Designing a minibinder for the Cas2-like domain of a PaaX-like protein

The target is a protein from the Parcubacteria group, annotated as containing the central Cas2-like domain of PaaX-like transcriptional repressors. Its binding site spans several strands and their adjoining loops, with a mixture of hydrophobic, polar and charged side chains.

Target sequence, which may be one domain of the protein: MSVNILGLPSSTYSKNNISKRLYLNSFISNFKKDAPKNLLLMYDIPHARKKERDWFRRQLKNFDFIMIQKSVWVGPSPLPTDFLDYLKRINLQKEFKTFKLAKSYV

Starting binder, 85 residues: QSFIDEDLDFDDPAFREALRIVLGVIEARAALRRAGRKMTPQDVEDALADLERSYRSRPGASPAFVDRLMALARRLVAEIFPGAQ

The two are predicted to dock like this:
Amino acid sequence: MSVNILGLPSSTYSKNNISKRLYLNSFISNFKKDAPKNLLLMYDIPHARKKERDWFRRQLKNFDFIMIQKSVWVGPSPLPTDFLDYLKRINLQKEFKTFKLAKSYV
Amino acid sequence: QSFIDEDLDFDDPAFREALRIVLGVIEARAALRRAGRKMTPQDVEDALADLERSYRSRPGASPAFVDRLMALARRLVAEIFPGAQ
């Protein structure tokens, strides 16, 4: 197994250090280029969790979401299951809600 | 419920305005949190009732538009603030 985690040599680092570097790591987008933007997403992430909020916004941009107003985004569906599972693990799952739109925002 | 979503249409001006109401409620909760206070279900209902009165008092207000607006806003708020029913 080569250096597959952010270019770091895995044999020289403890597992704890690798895990800390992977906290709030980026997720890969699986969305097709022209996927309809039919998922409305709203969040209320408290200021005490600013690092998670800023990361979450970066992930939404990575998934081709666009912000239509403060804390309200629209993008393709569904969100990847590995991303949703991670949100549960870091306790962000209750800070946002999603809704399917009647038609694509486009 | 499978509220997935024939009512949520950006071409509907009542829906767009309902989203602004929901943002206002979210921001009010954030402000209360900064003051060390919790937004209660009664706080939410009081805010929505005040907004409804404000919309209905505007000159030329459409009662049908305000009815649809407040129905959508209450549905969305209930999703975000469980127990606001």
């Amino acid at each position: 197994m080569s250096v597959n985690i952010l270019g770091l040599p895995s044999s020289t680092y403890s597992k704890n250090n690798i895990s800390k570097r992977l906290y709030l790591n980026s997720f890969i987008s699986n969305f097709k280029k022209d996927a309809p933007k039919n998922l409305l997403l709203m969040y209320d992430i408290p200021h005490a969790r600013k690092k998670e909020r800023d990361w979450f916004r970066r992930q939404l941009k990575n998934f081709d979401f666009i912000m239509i107003q403060k804390s309200v985004w629209v993008g393709p569906s569904p969100l990847p299951t590995d991303f949703l599972d991670y949100l549960k693990r870091i306790n962000l799952q209750k800070e946002f809600k999603t809704f399917k739109l009647a038609k694509s925002y486009v | 419920q499978s509220f997935i979503d024939e009512d949520l249409d950006f071409d509907d001006p009542a829906f767009r305005e309902a989203l602004r109401i929901v943002l206002g409620v979210i921001e009010a909760r954030a402000a209360l949190r900064r003051a060390g206070r919790k937004m209660t279900p009664q706080d939410v209902e009081d805010a929505l009732a005040d907004l409804e009165r404000s919309y209905r008092s505007r000159p030329g207000a459409s009662p049908a538009f305000v009815d649809r607006l407040m129905a959508l806003a209450r549905r969305l708020v209930a999703e975000i603030f469980p127990g606001a029913q």

All structures here are computer models of the binder with its target, and every outcome is predicted from them, not measured.

At the start, the binder's N-terminal loop runs along target residues Phe99 to Lys103. Its helix 1 reaches target Met42, Asp44, Gln69 and Lys70, and its helix 3 meets target Met42, Lys97 and Phe99. Every mutation is in the binder. Each mutant is made from the running best, initially the starting design, and compared with it; mutations carry forward only when the mutant takes its place.

1. What do F10L, L23Q and E27V do together? In the binder's loop, Phe10 rests against target Leu40, Ile68, Leu101 and Tyr105; in helix 1, Leu23 contacts target Lys70 and Glu27 grazes it. The modelled interface improves, and this mutant becomes the running best. Leu10 exchanges target Leu40 for Val74, Gln23 keeps Lys70 and hydrogen-bonds to target Gln69, and Val27 has no lasting contact. Binder Asp11 also settles against target Lys103. Glutamine plausibly suits its polar surroundings, but no single mutation can take the credit.

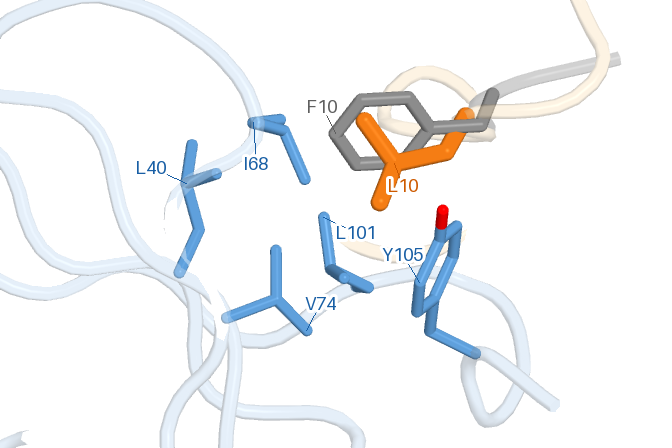
F10L, with the old side chain in gray, the new one in orange, and target Leu40, Ile68, Val74, Leu101 and Tyr105 in blue. These views use one predicted model apiece and draw its polar contacts as dashes; only those that persist from model to model count as bonds in the text.

2. How does L19H fare? Leu19, in binder helix 1, lies against target Met42 and makes a backbone hydrogen bond to target Gln69. Computed binding goes down sharply. The mutant cannot be placed reliably on the target, so its contacts are unknown, but a polar ring is probably a poor match for the hydrophobic strand surface.

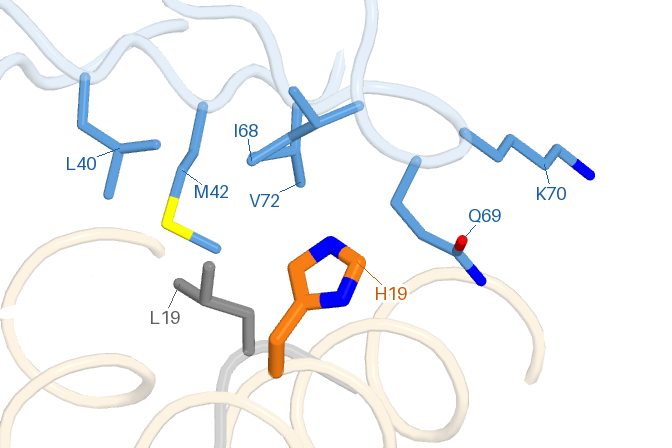
L19H among target Leu40, Met42, Ile68, Gln69, Lys70 and Val72.

3. What follows from F15Y, which adds a hydroxyl to a helix 1 ring that touches target Leu101? The mutation is expected to reduce affinity greatly, and no trustworthy bound arrangement emerges. The hydroxyl may crowd this nonpolar contact or become buried without a hydrogen-bonding partner.

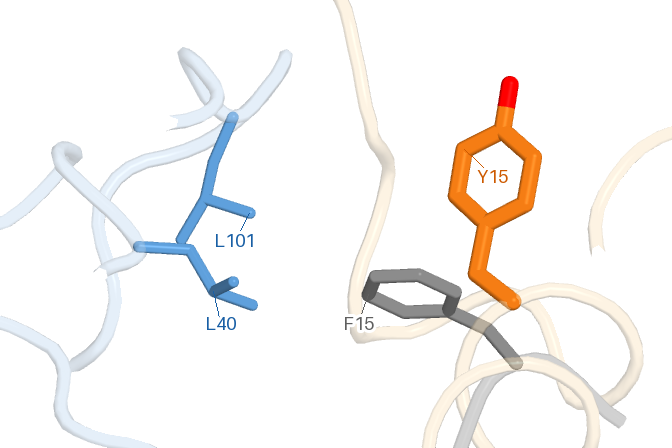
F15Y beside target Leu40 and Leu101.

4. What is the effect of D11L, R16G and I26V? The binder's loop residue Asp11 forms a salt bridge with target Lys103. In helix 1, Arg16 brushes target Ile68, Gln69 and Tyr105, and Ile26 leans on target Asp44. The modelled interface deteriorates severely, leaving no dependable complex. Leucine cannot make the salt bridge, glycine tends to loosen helices and valine has less reach, so any of them could contribute.

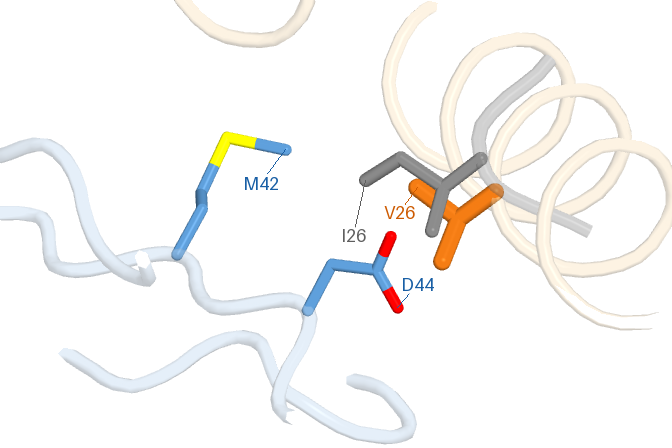
I26V near target Met42 and Asp44.

5. What does L19W do in place of the binder leucine that meets target Met42 and Gln69? Computed binding goes down. Trp19 spreads over target Leu40, Met42, Val72 and Phe99, and binder Phe3, Phe15 and Ile26 pick up target Phe99, Leu40 and Met42, respectively, while binder Gln23 loses target Lys70. The richer contacts do not explain the decline; fitting so large a ring may strain the interface.

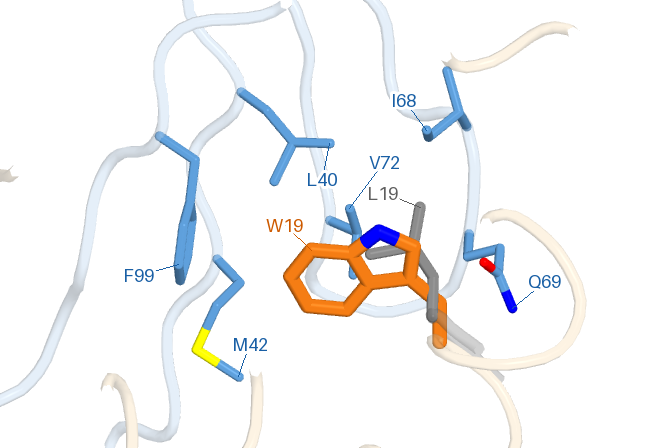
L19W with target Leu40, Met42, Ile68, Gln69, Val72 and Phe99.

6. What happens with L72A, at a helix 3 position that has no persistent contact with the target? The modelled interface deteriorates. Ala72 likewise stays clear of the target, but binder Leu8 loses its contact with target Leu101. The effect is presumably indirect, with Leu72 supporting the fold that positions other binder residues.

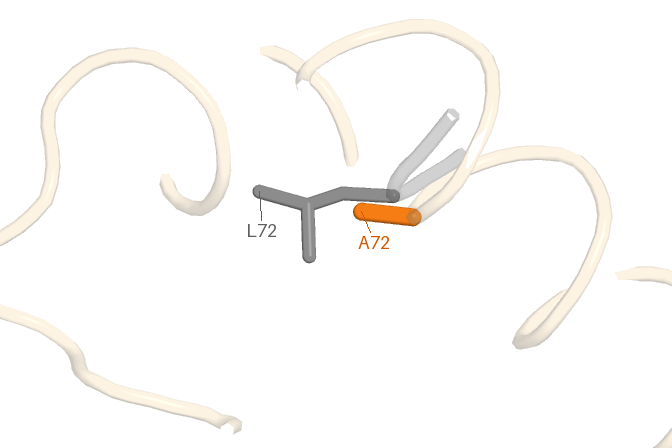
L72A, with no target residue near enough to draw.

7. How do L19F, E79D and I80V combine? Binder Leu19 meets target Met42 and Gln69; in helix 3, Glu79 lies on target Phe99 and Ile80 on target Met42 and Lys97. Together they are expected to reduce affinity substantially, and the binder's placement becomes uncertain. Another ring at position 19 is a likely contributor, given histidine and tryptophan there, though shortening the helix 3 side chains may also matter.

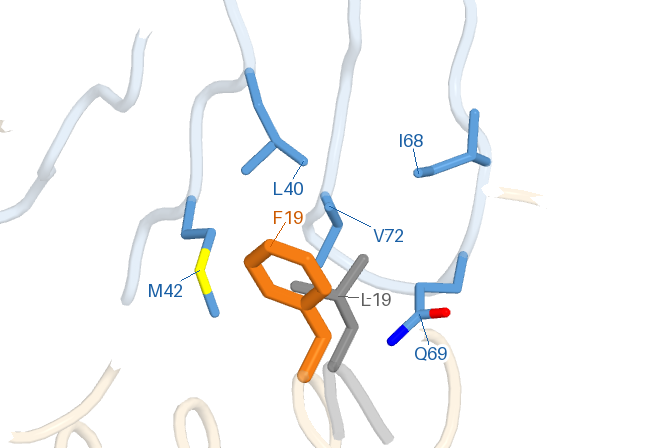
L19F among target Leu40, Met42, Ile68, Gln69 and Val72.

8. What comes of L8W, L10T and I80Y? In the binder's loop, Leu8 touches target Phe99 and Leu101 and pairs its backbone with target Ala102, while Leu10 contacts target Ile68, Val74, Leu101 and Tyr105. Binder Ile80 meets target Met42 and Lys97. Computed binding goes down steeply, with no reliable structure to inspect. The large rings may not fit, and threonine may cover the hydrophobic patch poorly; their effects cannot be separated.

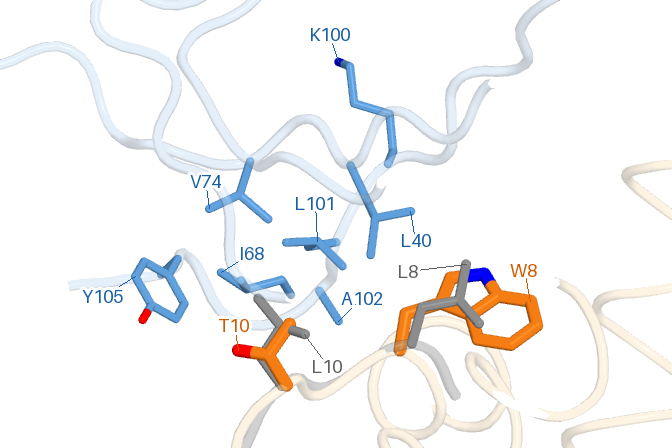
L10T and L8W with target Leu40, Ile68, Val74, Lys100, Leu101, Ala102 and Tyr105.

9. Where do D5Q, L10V and R16L lead? Binder Asp5, in the loop, skims target Lys100 and Ala102, Leu10 occupies the patch around target Val74 and Leu101, and Arg16 lightly touches target Ile68, Gln69 and Tyr105. The modelled interface deteriorates badly, and new contacts cannot be assigned. Since Leu10 is the most engaged of these residues, valine's shorter reach is a reasonable but unproven cause.

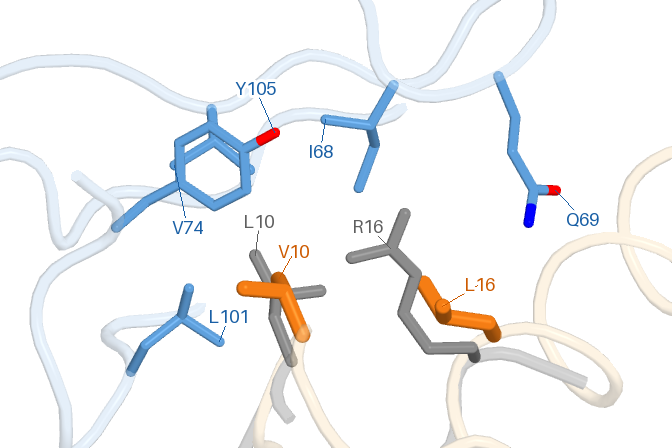
L10V and R16L near target Ile68, Gln69, Val74, Leu101 and Tyr105.

10. What does L76N do where binder helix 3 rests on target Phe99? A large drop in computed binding follows, and the binder finds no convincing position. A small polar amide probably cannot replace leucine's hydrophobic contact with the aromatic ring, and it may also weaken the helix.

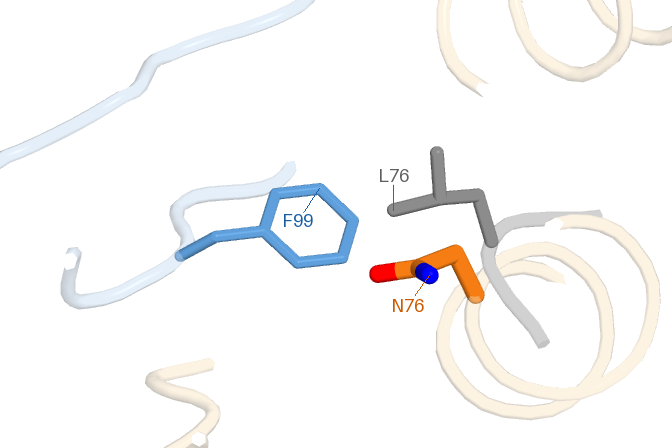
L76N beside target Phe99.

11. How does the interface respond to D9K, at a binder loop residue that forms a salt bridge with target Lys103? The mutation is expected to reduce affinity. Lys9 touches target Ala102 instead, binder Leu10 loses target Ile68, and binder Asp11 no longer nestles against Lys103. The likely cost is replacing an attraction to that lysine with a like charge.

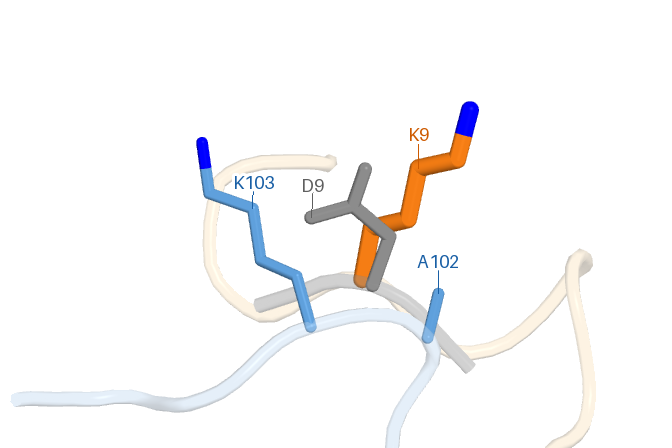
D9K with target Ala102 and Lys103.

12. What results from D5E, R16L and R20N? All replace binder residues with only glancing contacts: Asp5 with target Lys100 and Ala102, Arg16 with target Ile68, Gln69 and Tyr105, and helix 1's Arg20 with Gln69. Computed binding goes down. Glu5 contacts target Lys100 and pairs its backbone with Ala102. Asn20 and the Leu16 backbone hydrogen-bond to target Gln69, while binder Leu19 loses its bond there. These contacts offer no clear explanation.

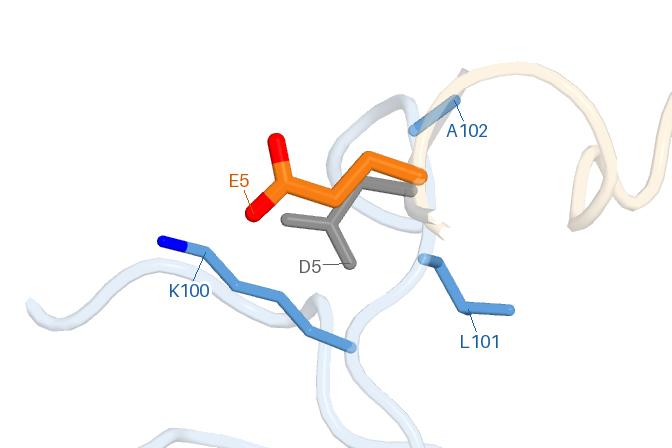
D5E alongside target Lys100, Leu101 and Ala102.

13. How do L10F, I26Q and L76I fare? Binder Leu10 touches target Ile68, Val74, Leu101 and Tyr105, Ile26 touches target Asp44, and Leu76 touches target Phe99. The modelled interface deteriorates. Phe10 trades target Val74 back for Leu40, Gln26 gives up Asp44 for a hydrogen bond to the target's Tyr43 backbone, and Ile76 keeps Phe99. Like the first mutant, this is consistent with a preference for leucine at position 10, though neither isolates it.

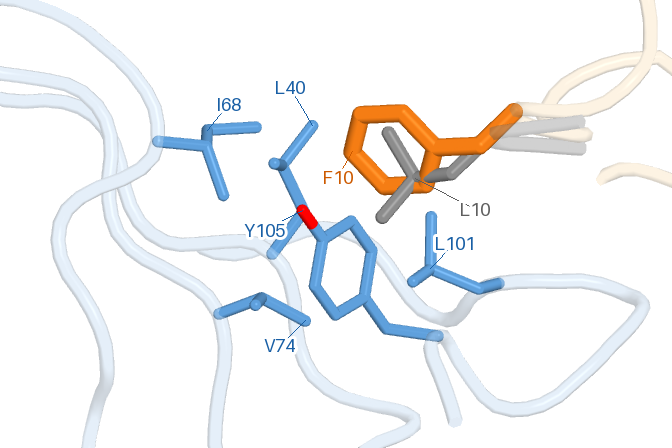
L10F among target Leu40, Ile68, Val74, Leu101 and Tyr105.

14. What does R16I do alone, where the binder's arginine just reaches target Ile68, Gln69 and Tyr105? Computed binding is essentially unchanged, and the running best stays. Ile16 gains a backbone hydrogen bond to target Gln69 as binder Leu19 loses its own, and binder Leu10 parts from target Ile68. These changes may offset each other, and the arginine's charge appears dispensable.

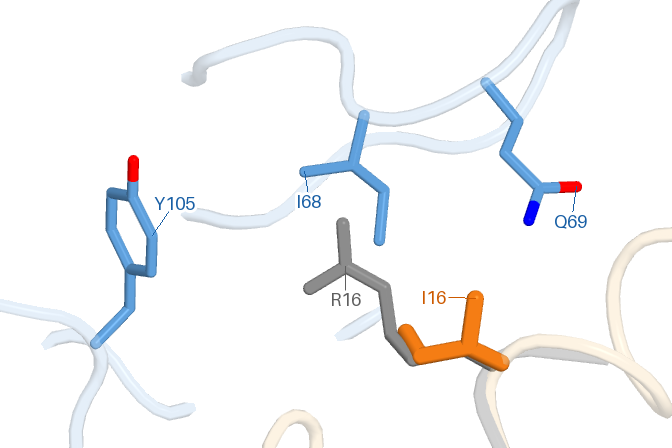
R16I near target Ile68, Gln69 and Tyr105.

15. What is the outcome of E6W, F15N and I26R? The binder's loop residue Glu6 grazes target Ala102, Phe15 sits on target Leu101, and Ile26 on target Asp44. The combination is expected to reduce affinity. Trp6 reaches target Phe99, but Asn15 holds no contact. Arg26 touches target Ser71 and forms a salt bridge with Asp44, close to the like charge of target Lys70. Binder Phe3 gains target Leu39 and Lys100, while binder Leu10 and Asp11 lose packing against target Ile68 and Lys103, respectively. The missing Phe15 ring and the repulsion may outweigh the gains.

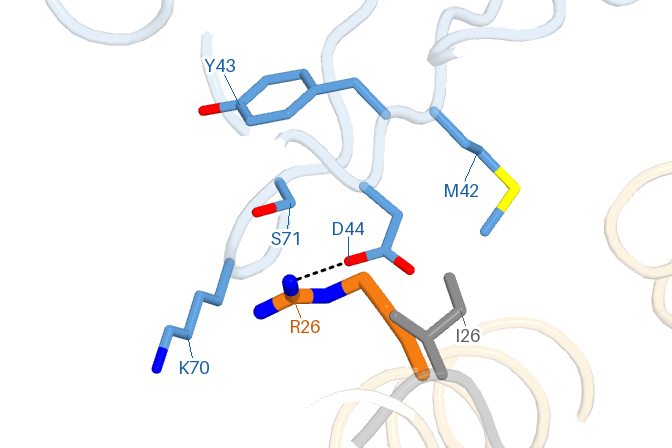
I26R with target Met42, Tyr43, Asp44, Lys70 and Ser71.

16. What follows from I80M, where binder helix 3 meets target Met42 and Lys97? Computed binding goes up, making this mutant the running best. Met80 retains those partners and adds target Tyr43; binder Leu76 gains target Met42, although binder Gln23 loses its packing against target Lys70. A longer, flexible, unbranched side chain probably follows the strand surface more closely.

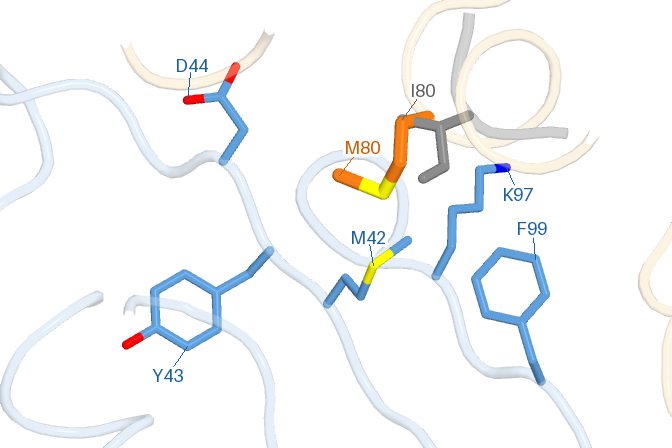
I80M among target Met42, Tyr43, Asp44, Lys97 and Phe99.

17. What do Q23R, R58F and L76I do together? Binder Gln23 now only brushes target Gln69 and Lys70, Arg58 sits in a loop without sustained target contact, and Leu76 lies on target Met42 and Phe99. The modelled interface deteriorates greatly. Arg23 contacts target Lys70, Phe58 remains unengaged and Ile76 keeps the same partners. Binder Leu19 loses its hydrogen bond to target Gln69, and Met80 loses target Tyr43. Positive charge beside Lys70, or altered branching at binder position 76, could be responsible.

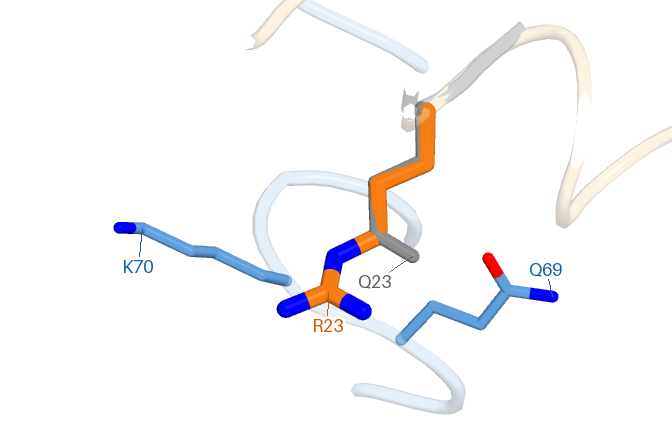
Q23R beside target Gln69 and Lys70.

18. How does V27D fare, at a helix 1 position where valine has no stable target contact? It is expected to enhance affinity, and the mutant becomes the running best. Asp27 forms a salt bridge with target Lys70, the likely source of the gain. The original glutamate only grazes that lysine, so length or surroundings may matter as well as charge. Binder Gln1, Leu10 and Gln23 gain contacts with target Thr98, Val74 and Gln69, respectively. Binder Asp5 and Leu10 lose packing against target Lys100 and Ile68, and Leu19 loses its bond to Gln69.

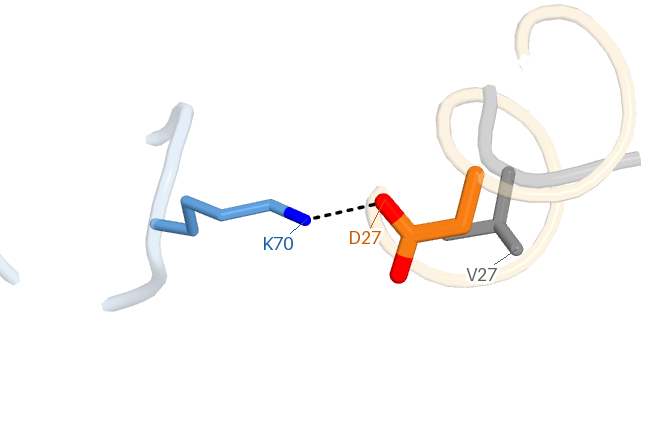
V27D next to target Lys70.

19. What happens with I4S, where the binder's loop leans on target Lys100? Computed binding holds about steady, so the running best is retained. Ser4 has no regular partner and binder Gln1 loses its hydrogen bond to target Thr98, while binder Phe3 gains target Phe99. This end of the loop seems able to trade one contact for another.

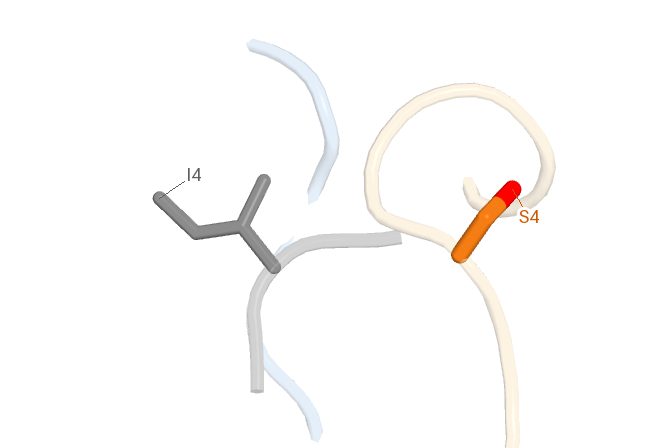
I4S, with the old binder superimposed on the new pose and no target residue near enough to draw.

The overall best is mutant 18, which carries F10L, L23Q, E27D (by way of valine) and I80M. Its computed binding is far better than the starting design's, and its interface is predicted with confidence.

Final binder: QSFIDEDLDLDDPAFREALRIVQGVIDARAALRRAGRKMTPQDVEDALADLERSYRSRPGASPAFVDRLMALARRLVAEMFPGAQ

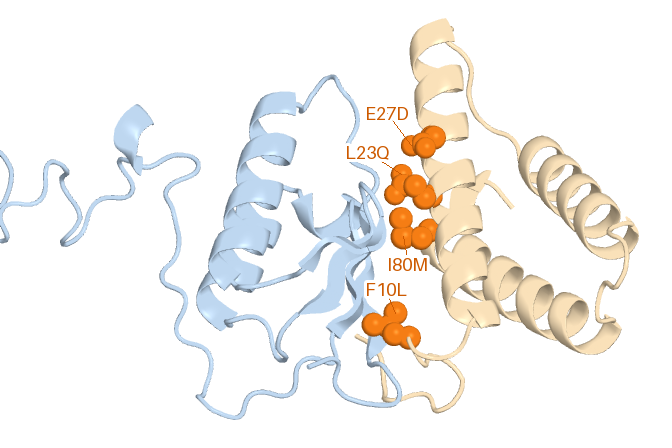
The whole final complex, with the target in pale blue, the binder in pale orange and side chains that differ from the start as orange spheres.

The predictions favor a closely fitted hydrophobic center over target Leu40, Met42, Phe99 and Leu101. On the binder, single mutations support phenylalanine at 15, leucine at 19 and 76, and methionine at 80, with Leu72 probably helping indirectly. Leucines at 8 and 10 also look suitable, though that evidence comes only from combined mutations.

Around this center, the models favor complementary charges: binder Asp9 and Asp11 for target Lys103, and binder Asp27 for target Lys70, with neutral Gln23 hydrogen-bonding to the target backbone nearby. Binder Arg29 and Arg33 pair with target Asp44, although no mutant tests them. Binder positions 4 and 16 tolerate some change. The predictions argue against polar groups at 15 or 76, rings at 19, trimming Leu72 to alanine, and positive charge facing the target's lysines.